# Side-chain preferences of a minibinder against an integron gene cassette protein

A tryptophan in a surface loop marked the site studied here, on an integron gene cassette protein from Gammaproteobacteria. The starting design, a helical minibinder of 63 residues, lay against this ring and extended across the neighbouring strands and loops.

Target sequence: MELKQEFIQGVKKHLGSLDAVFDSELEQVIKKIYPDTVRFFLFEYDSPVFSEEFSVSIWPTDIKGHVVGDGHWFLEGKAVVVPPEIYEAEKYSEIEPWETASELLEEWLIAKWAGISKVQRTRPAYIGHHDSFFKRELLSGKQVNWDEILERVNG

Starting binder sequence: GVEEVVELARAELEAAVEAGVPLTAFVVRRVEKKLAGLLPVEEYPEFYELVDEVAEELRRRQQ

A model of the two together, with the target as the first chain:
């Protein structure tokens, strides 16, 4: 419990240090003019969550779940979630640091999405690990699966 | 099925290695997103996992 809270605070501090740069990048990506075939945005984070090569990406997606055009890798593809000095700490190995960090990333992005103006939020957005059938809707924070996403964007 | 599309992905990743292109996360994910369009969304998690495994195998062979 105490170790987990220490880890959580370390991750939150790191994510908070990225706010200005990430917010600027997110605004630029959302402002782009996308073809009408783009029905939603899928934010993905990769495995391992702690890798410096894997970061958060956004994929414009059509009503069948197919990517339209190309995606965008935030921070030039550098790791967003956890710096090495946090996840390499042996003391955190017993608290499931990758699951905890993933949840914190999701909450961080949910808050950022809520901060985008309604005029710019013309499409729904979801986040999840790229290997996961389950995602979370950024506006509500609610868990959904691929079938539910496609049903919503087609209805 | 998934196995057939995974083999298409393997071929593209092997060609990239032969051309001297490092198998970064960017390269692998673009191959995955390109080929996932051949599959229903229900198969995406399995497909991505299998292609990631192929990529890791190929990376280890380069070391």
């Amino acid at each position: 419990m105490e170790l987990k809270q220490e880890f959580i605070q370390g991750v939150k501090k790191h994510l908070g240090s990225l706010d200005a740069v990430f917010d600027s990048e997110l605004e630029q990506v959302i402002k782009k003019i996308y073809p009408d075939t783009v029905r939603f945005f899928l934010f993905e984070y990769d495995s391992p969550v702690f890798s410096e090569e894997f970061s958060v990406s956004i994929w414009p997606t059509d009503i069948k779940g197919h990517v339209v055009g190309d995606g965008h890798w935030f921070l030039e593809g550098k790791a967003v979630v956890v710096p090495p000095e946090i996840y390499e700490a042996e003391k955190y190995s017993e608290i499931e640091p990758w699951e905890t960090a993933s949840e914190l990333l999701e909450e961080w992005l949910i808050a950022k999405w809520a901060g985008i103006s309604k005029v710019q939020r013309t499409r729904p957005a979801y986040i999840g690990h790229h290997d996961s059938f389950f995602k979370r809707e950024l506006l509500s924070g609610k868990q959904v699966n691929w079938d539910e996403i496609l049903e919503r964007v087609n209805g | 099925g998934v196995e057939e599309v995974v083999e298409l992905a393997r071929a593209e990743l092997e060609a990239a290695v032969e051309a001297g292109v490092p198998l970064t996360a960017f390269v692998v994910r673009r191959v995955e997103k390109k080929l996932a369009g051949l599959l229903p969304v229900e198969e995406y998690p399995e497909f991505y996992e299998l292609v990631d495994e192929v990529a890791e195998e190929l990376r280890r062979r380069q070391q």

The structures were modelled, and every effect on binding was judged from a computed interface, with nothing measured. Each trial was made from the running best and compared with it.

## Around target W73 and H130

In the starting model, the binder's second helix covered the loop tryptophan, target W73, and formed salt bridges with target E44, D46 and D70. Its third helix ran from target W146 and L150 to the loop spanning target H130 to F133.

Trial 1, A25S+R29Y+L39I, made predicted binding much weaker. Binder R29 had formed the salt bridge with target D46, lain against target W73 and H130, and hydrogen-bonded to that histidine. Binder A25 and L39 had only grazed target W73 and H66, respectively. The variant could not be placed reliably, so its contacts were unknown. Tyrosine cannot form a salt bridge, which made R29Y the likeliest cause, although it was not tested alone.

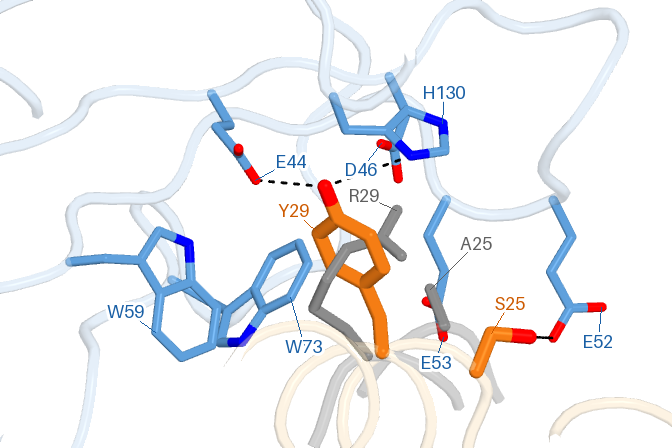
Binder mutations R29Y and A25S near target D46, W73 and H130, with old side chains in gray, new ones in orange and target residues in blue. Here and below, any dashes link polar atoms that lie close in one sampled model; some don't hold up in repeat predictions, and the text doesn't count them.

In trial 2, F26H+Y48R+E49D gave a poorer predicted binder. Binder F26 had rested on target W73 and G77, and binder Y48 on target H130, while binder E49 had just brushed target D131. The mutations put more polar side chains at both aromatic contacts, but with no dependable model of the complex, the loss could not be traced to either. The starting design was retained.

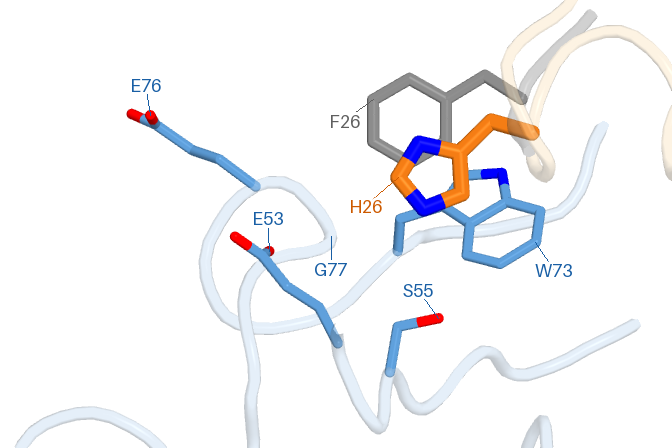
Binder mutation F26H beside target W73, E76 and G77.

## From target W146 to F133

Y44F, in trial 3, sharply weakened predicted binding. Binder Y44, in the third helix, had leaned on target W146 and hydrogen-bonded to the backbone of target G65. Phenylalanine keeps the ring but lacks the hydroxyl, and the variant found no convincing position on the target. The starting design may have relied on that hydrogen bond to settle into place.

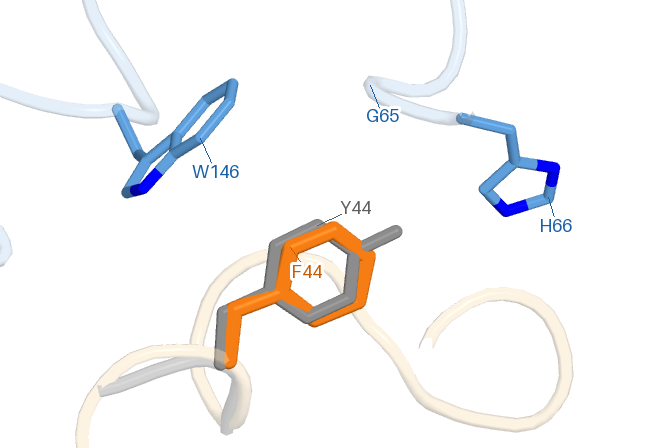
Binder mutation Y44F near target G65, H66 and W146, with the variant laid onto the earlier design's pose.

Trial 4 tested V41I, and predicted binding was again far weaker. Binder V41, near the start of the third helix, had nestled among target G65, W146 and L150. Isoleucine is also hydrophobic and branched but is larger by a methylene group. This suggested a space with little room to spare, though the variant's placement was too uncertain to show any crowding.

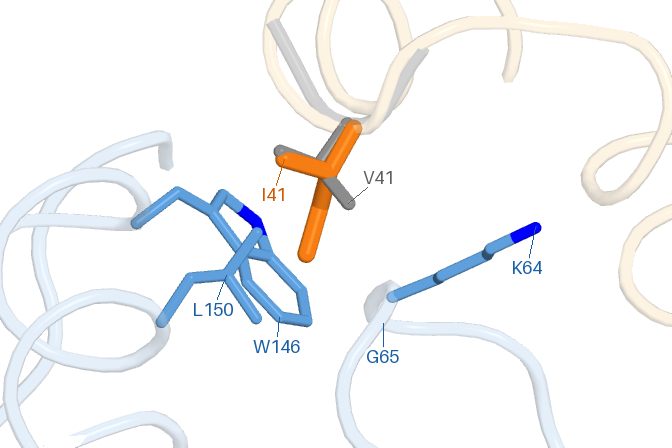
Binder mutation V41I among target K64, G65, W146 and L150, with the variant superimposed on the earlier design's pose.

P45V+Y48H+E49D produced a much poorer predicted binder in trial 5. Binder P45 had lain along target D131, S132 and F133, next to the contact between binder Y48 and target H130. All the mutations therefore faced the same target loop, and no reliable arrangement emerged to separate their effects. The starting design remained the running best.

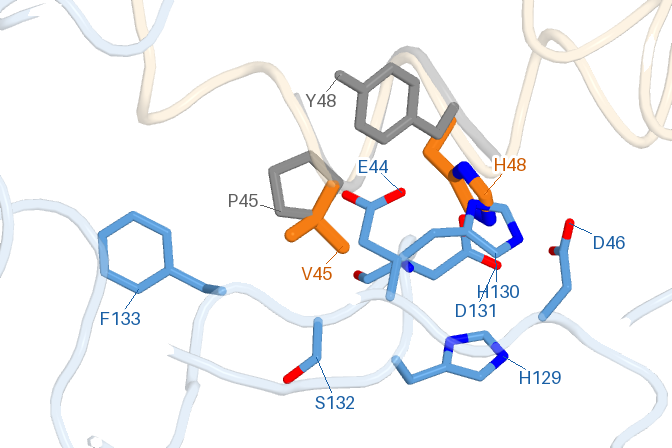
Binder mutations P45V and Y48H beside target H130 to F133, with the variant overlaid on the earlier design's pose.

## The target loop from H66 to W73

In trial 6, F26K+R30S+G37N strengthened predicted binding. Binder K26 still lay on target W73, as the hydrocarbon stem of a lysine can, but no longer touched target G77. Binder S30 gave up the salt bridge with target D70. Where binder G37 had scarcely reached target H66, asparagine packed against it and hydrogen-bonded to the backbone of target V67.

Nearby, the backbone of binder L39 gained a hydrogen bond to target H66. Farther away, binder D52 met target F50, and binder P45 lost touch with target S132. Better anchoring around target H66 was a plausible source of the gain, but no mutation was isolated. All three were carried forward in the new running best.

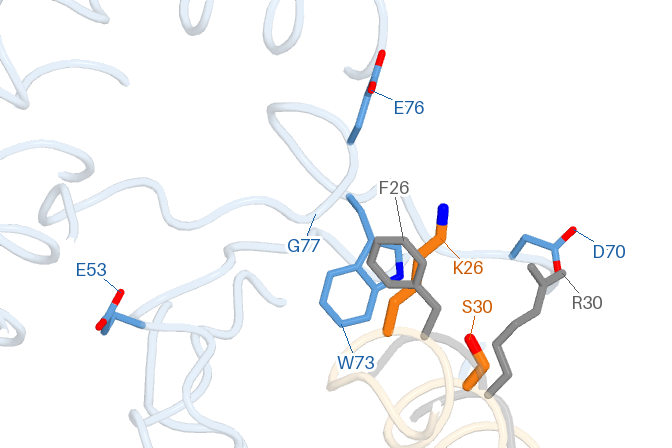
Binder mutations F26K and R30S near target D70, W73 and G77.

## Target F50 at the edge of the site

R59K left predicted binding essentially unchanged in trial 7. Binder R59, late in the third helix, had rested on target F50, whereas lysine kept the positive charge without making a lasting contact. The arginine's contact appeared to be dispensable, and the running best stayed as it was.

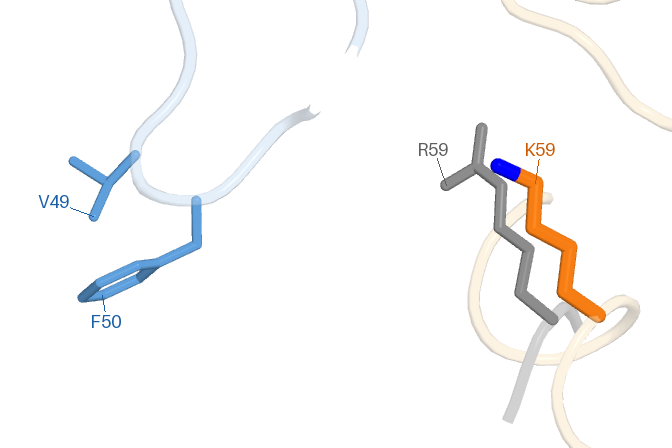
Binder mutation R59K near target V49 and F50.

Trial 8, V28A, yielded a comparable predicted binder. Binder V28 in the second helix had packed against target F50, and the smaller alanine still did so. Binder R59 also gained a hydrogen bond to the backbone of that phenylalanine. The extra bulk of valine seemed to matter little here, and the mutation was not adopted.

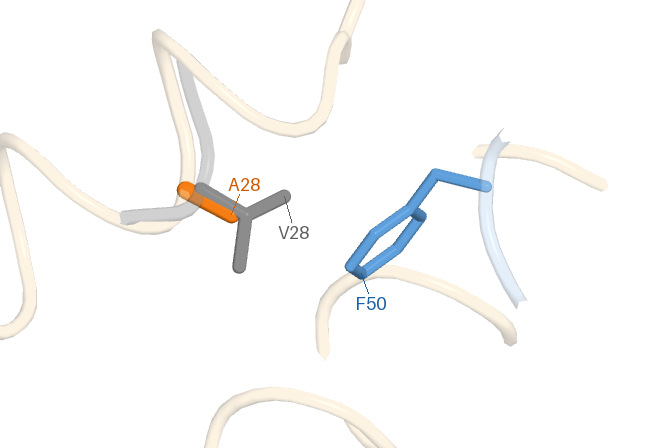
Binder mutation V28A next to target F50.

## The target F133 loop and the W146 surface

With P45L in trial 9, predicted binding became stronger. In the running best, binder P45 had packed only against target F133, while leucine covered target D131, S132 and F133. Its longer nonpolar side chain probably filled the space along this loop more fully. Leucine also restores the backbone NH that proline lacks, which may have suited the helix. This variant became the running best.

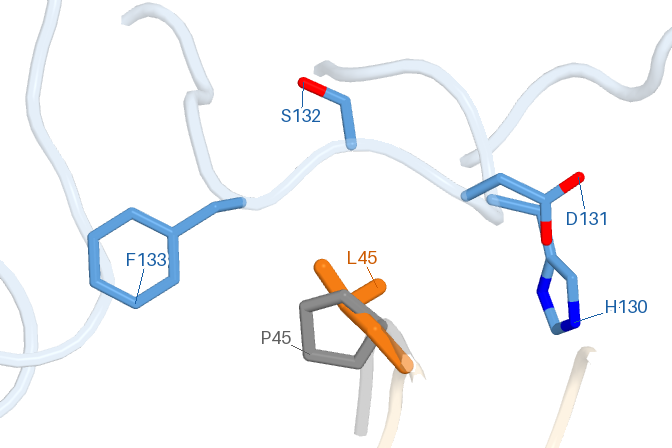
Binder mutation P45L against target D131, S132 and F133.

Trial 10 repeated V41I in this newer background and gave a poorer predicted binder. Binder I41 kept valine's contacts with target W146 and L150 but lost the one with target G65. The hydrogen bond from the binder L39 backbone to target H66 also disappeared. The larger side chain may have pushed this part of the binder away from the target loop, consistent with the tight fit suggested by trial 4. Valine was kept.

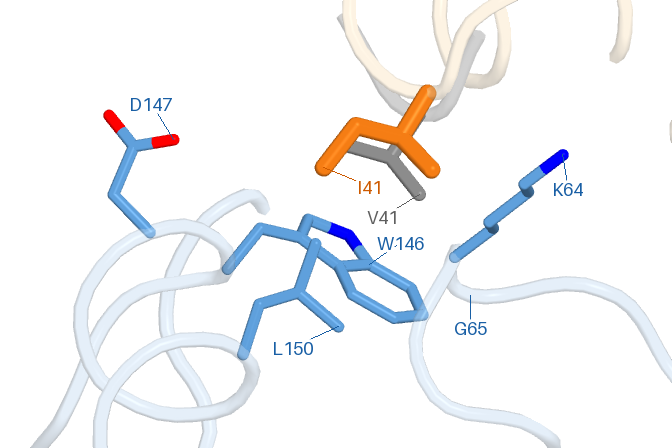
Binder mutation V41I near target G65, W146 and L150.

For K26R+A36R+E56D, in trial 11, predicted binding was weaker. Binder R26 stayed on target W73 and added a hydrogen bond to the backbone of target E76. Binder A36 had only skimmed target H66, whereas arginine formed a salt bridge with target E44, hydrogen-bonded to the backbone of target G65 and lay against target W146. Neither acid at binder position 56 made a persistent contact.

Against these additions, binder L39 lost its hydrogen bond to target H66 and binder V41 lost its contact with target G65, just as in trial 10. The bulky binder R36 may have disturbed the fit at that loop, though its effect was not isolated. None of the mutations was kept.

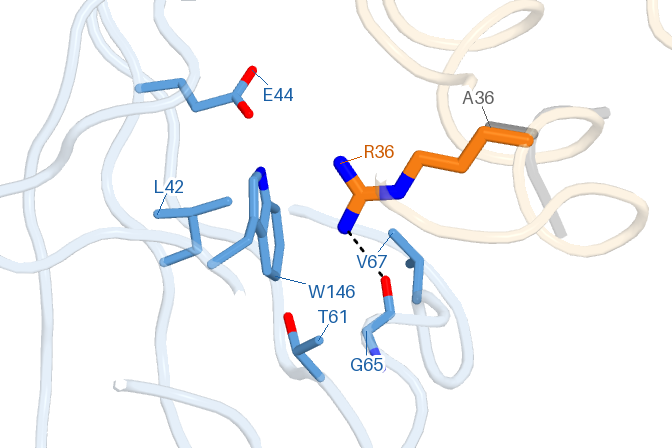
Binder mutation A36R among target E44, G65 and W146.

V41E made predicted binding far weaker in trial 12. Of valine's contacts with target G65, W146 and L150, binder E41 kept only the last, and its carboxylate came close to target D147. Lost hydrophobic packing and repulsion between the acids probably both contributed, and the running best was unchanged.

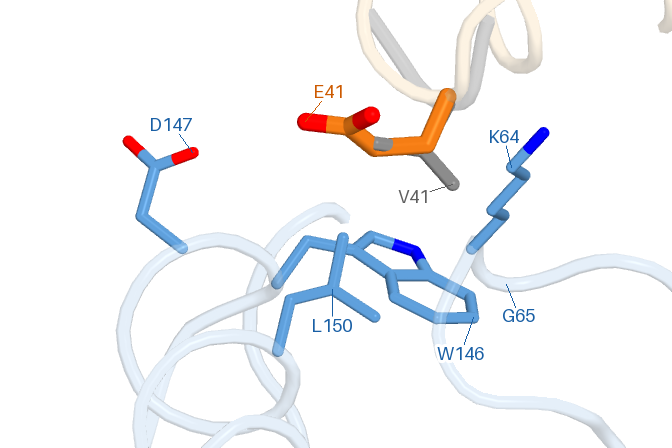
Binder mutation V41E near target W146, D147 and L150.

## Across target W73, F50 and G65

Trial 13 combined A25L+Y44F+R59K, and the result was a better predicted binder. Binder A25 had been in marginal contact with target S51 and W73, while leucine packed against target D46 and W73. Binder F44 lost the hydrogen bond to target G65 but still lay against that glycine and target W146, and now touched target H66 as well. Binder position 59 had no stable contact in either model of this comparison.

Fuller coverage of the tryptophan by leucine offered a plausible explanation, since R59K alone had been neutral. The loss of the tyrosine hydroxyl was tolerated here, unlike in trial 3, perhaps because other contacts now held the binder in place. All three mutations entered the running best.

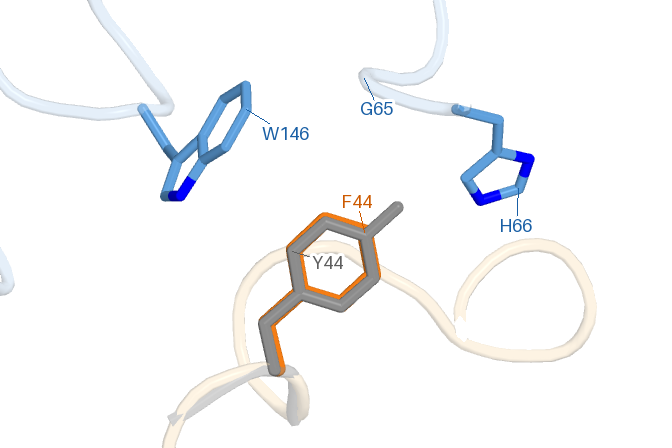
Binder mutation Y44F beside target G65, H66 and W146.

In trial 14, E56L made no appreciable difference to predicted binding. Binder E56 had lacked a consistent partner, whereas leucine settled against target V49 and F50. Binder L25, V28 and A55 also came into contact with target F50. The added hydrophobic packing did not explain the flat result, which echoed trials 7 and 8 at this edge. The mutation was not carried forward.

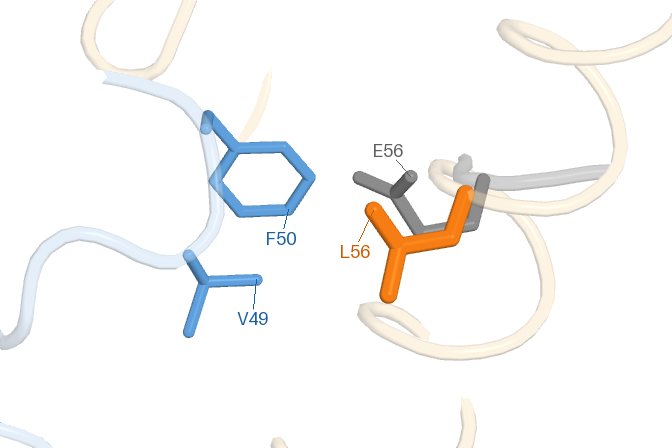
Binder mutation E56L beside target V49 and F50.

The reversal F44Y, in trial 15, gave about the same predicted binding. Binder Y44 regained the hydrogen bond to the target G65 backbone and stayed against target G65 and W146, but no longer packed on target H66. Binder L25 also touched target F50. Either ring thus served in this background, which indirectly pointed to A25L as the main contributor in trial 13. The running best kept phenylalanine.

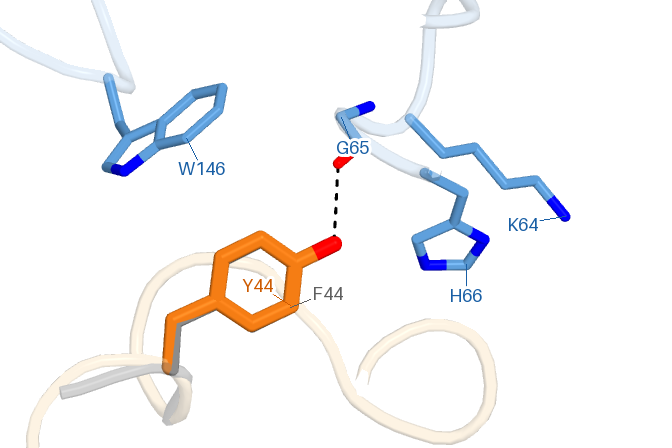
Binder mutation F44Y near target G65, H66 and W146.

E32R+F44Y+L45I, in trial 16, was a far poorer predicted binder. Binder R32 hydrogen-bonded to target H130, as the glutamate had, and added a salt bridge with target D131. Binder Y44 recovered its hydrogen bond to target G65 but packed only against target W146. Binder I45 touched target F133 without leucine's contacts to target D131 and S132, and binder Y48 came away from target H130.

Because F44Y alone had been neutral, E32R, L45I or the combination probably caused the loss. Isoleucine branches closer to the backbone than leucine and may have fitted the loop less well, but the arginine could also have displaced binder Y48. The variant was set aside.

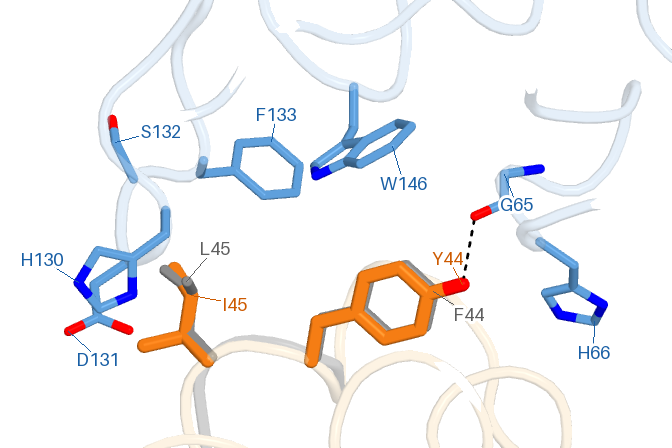
Binder mutations F44Y and L45I near target G65, W146 and the loop from H130 to F133.

## The complete interface

The best design overall came from trial 13 and carried A25L+F26K+R30S+G37N+Y44F+P45L+R59K. Its predicted binding was much stronger than that of the starting design, and its interface was modelled with confidence.

Final binder sequence: GVEEVVELARAELEAAVEAGVPLTLKVVRSVEKKLANLLPVEEFLEFYELVDEVAEELKRRQQ

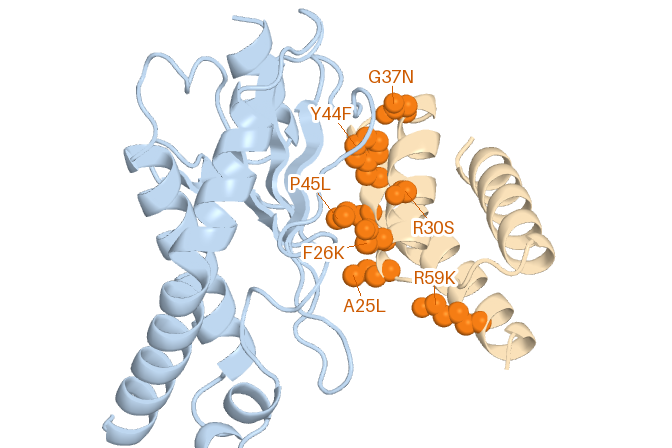
The whole final complex, with the target in pale blue, the binder in pale orange and side chains that differ from the start as orange spheres.

On the binder's second helix, the predictions favored L25 and K26 against target W73, with R29 and K33 supplying positive charges for target D46 and E44. Binder N37 and the backbone of binder L39 provided hydrogen bonds at target H66 and V67, and binder E32 bonded to target H130. These roles were read from the models, since none of these positions was changed alone.

On the third helix, the predictions favored a compact valine at binder position 41 against target G65, W146 and L150, and leucine at 45 along target D131 to F133. Binder position 44 suited an aromatic ring, with phenylalanine and tyrosine interchangeable only in the improved background. Every variant that replaced binder Y48 or moved it off target H130 was a poorer predicted binder, although each carried several mutations.

The clearest things to avoid were extra bulk or negative charge at binder position 41. Arginine at 32 or 36, and valine or isoleucine at 45, appeared only in unfavorable combinations and remained suspect. Added packing on target F50 brought no predicted gain, and the salt bridge to target D70 was expendable. Overall, the predictions favored a close fit to the target loops around G65, W73 and H130 over new salt bridges gained at the expense of that fit.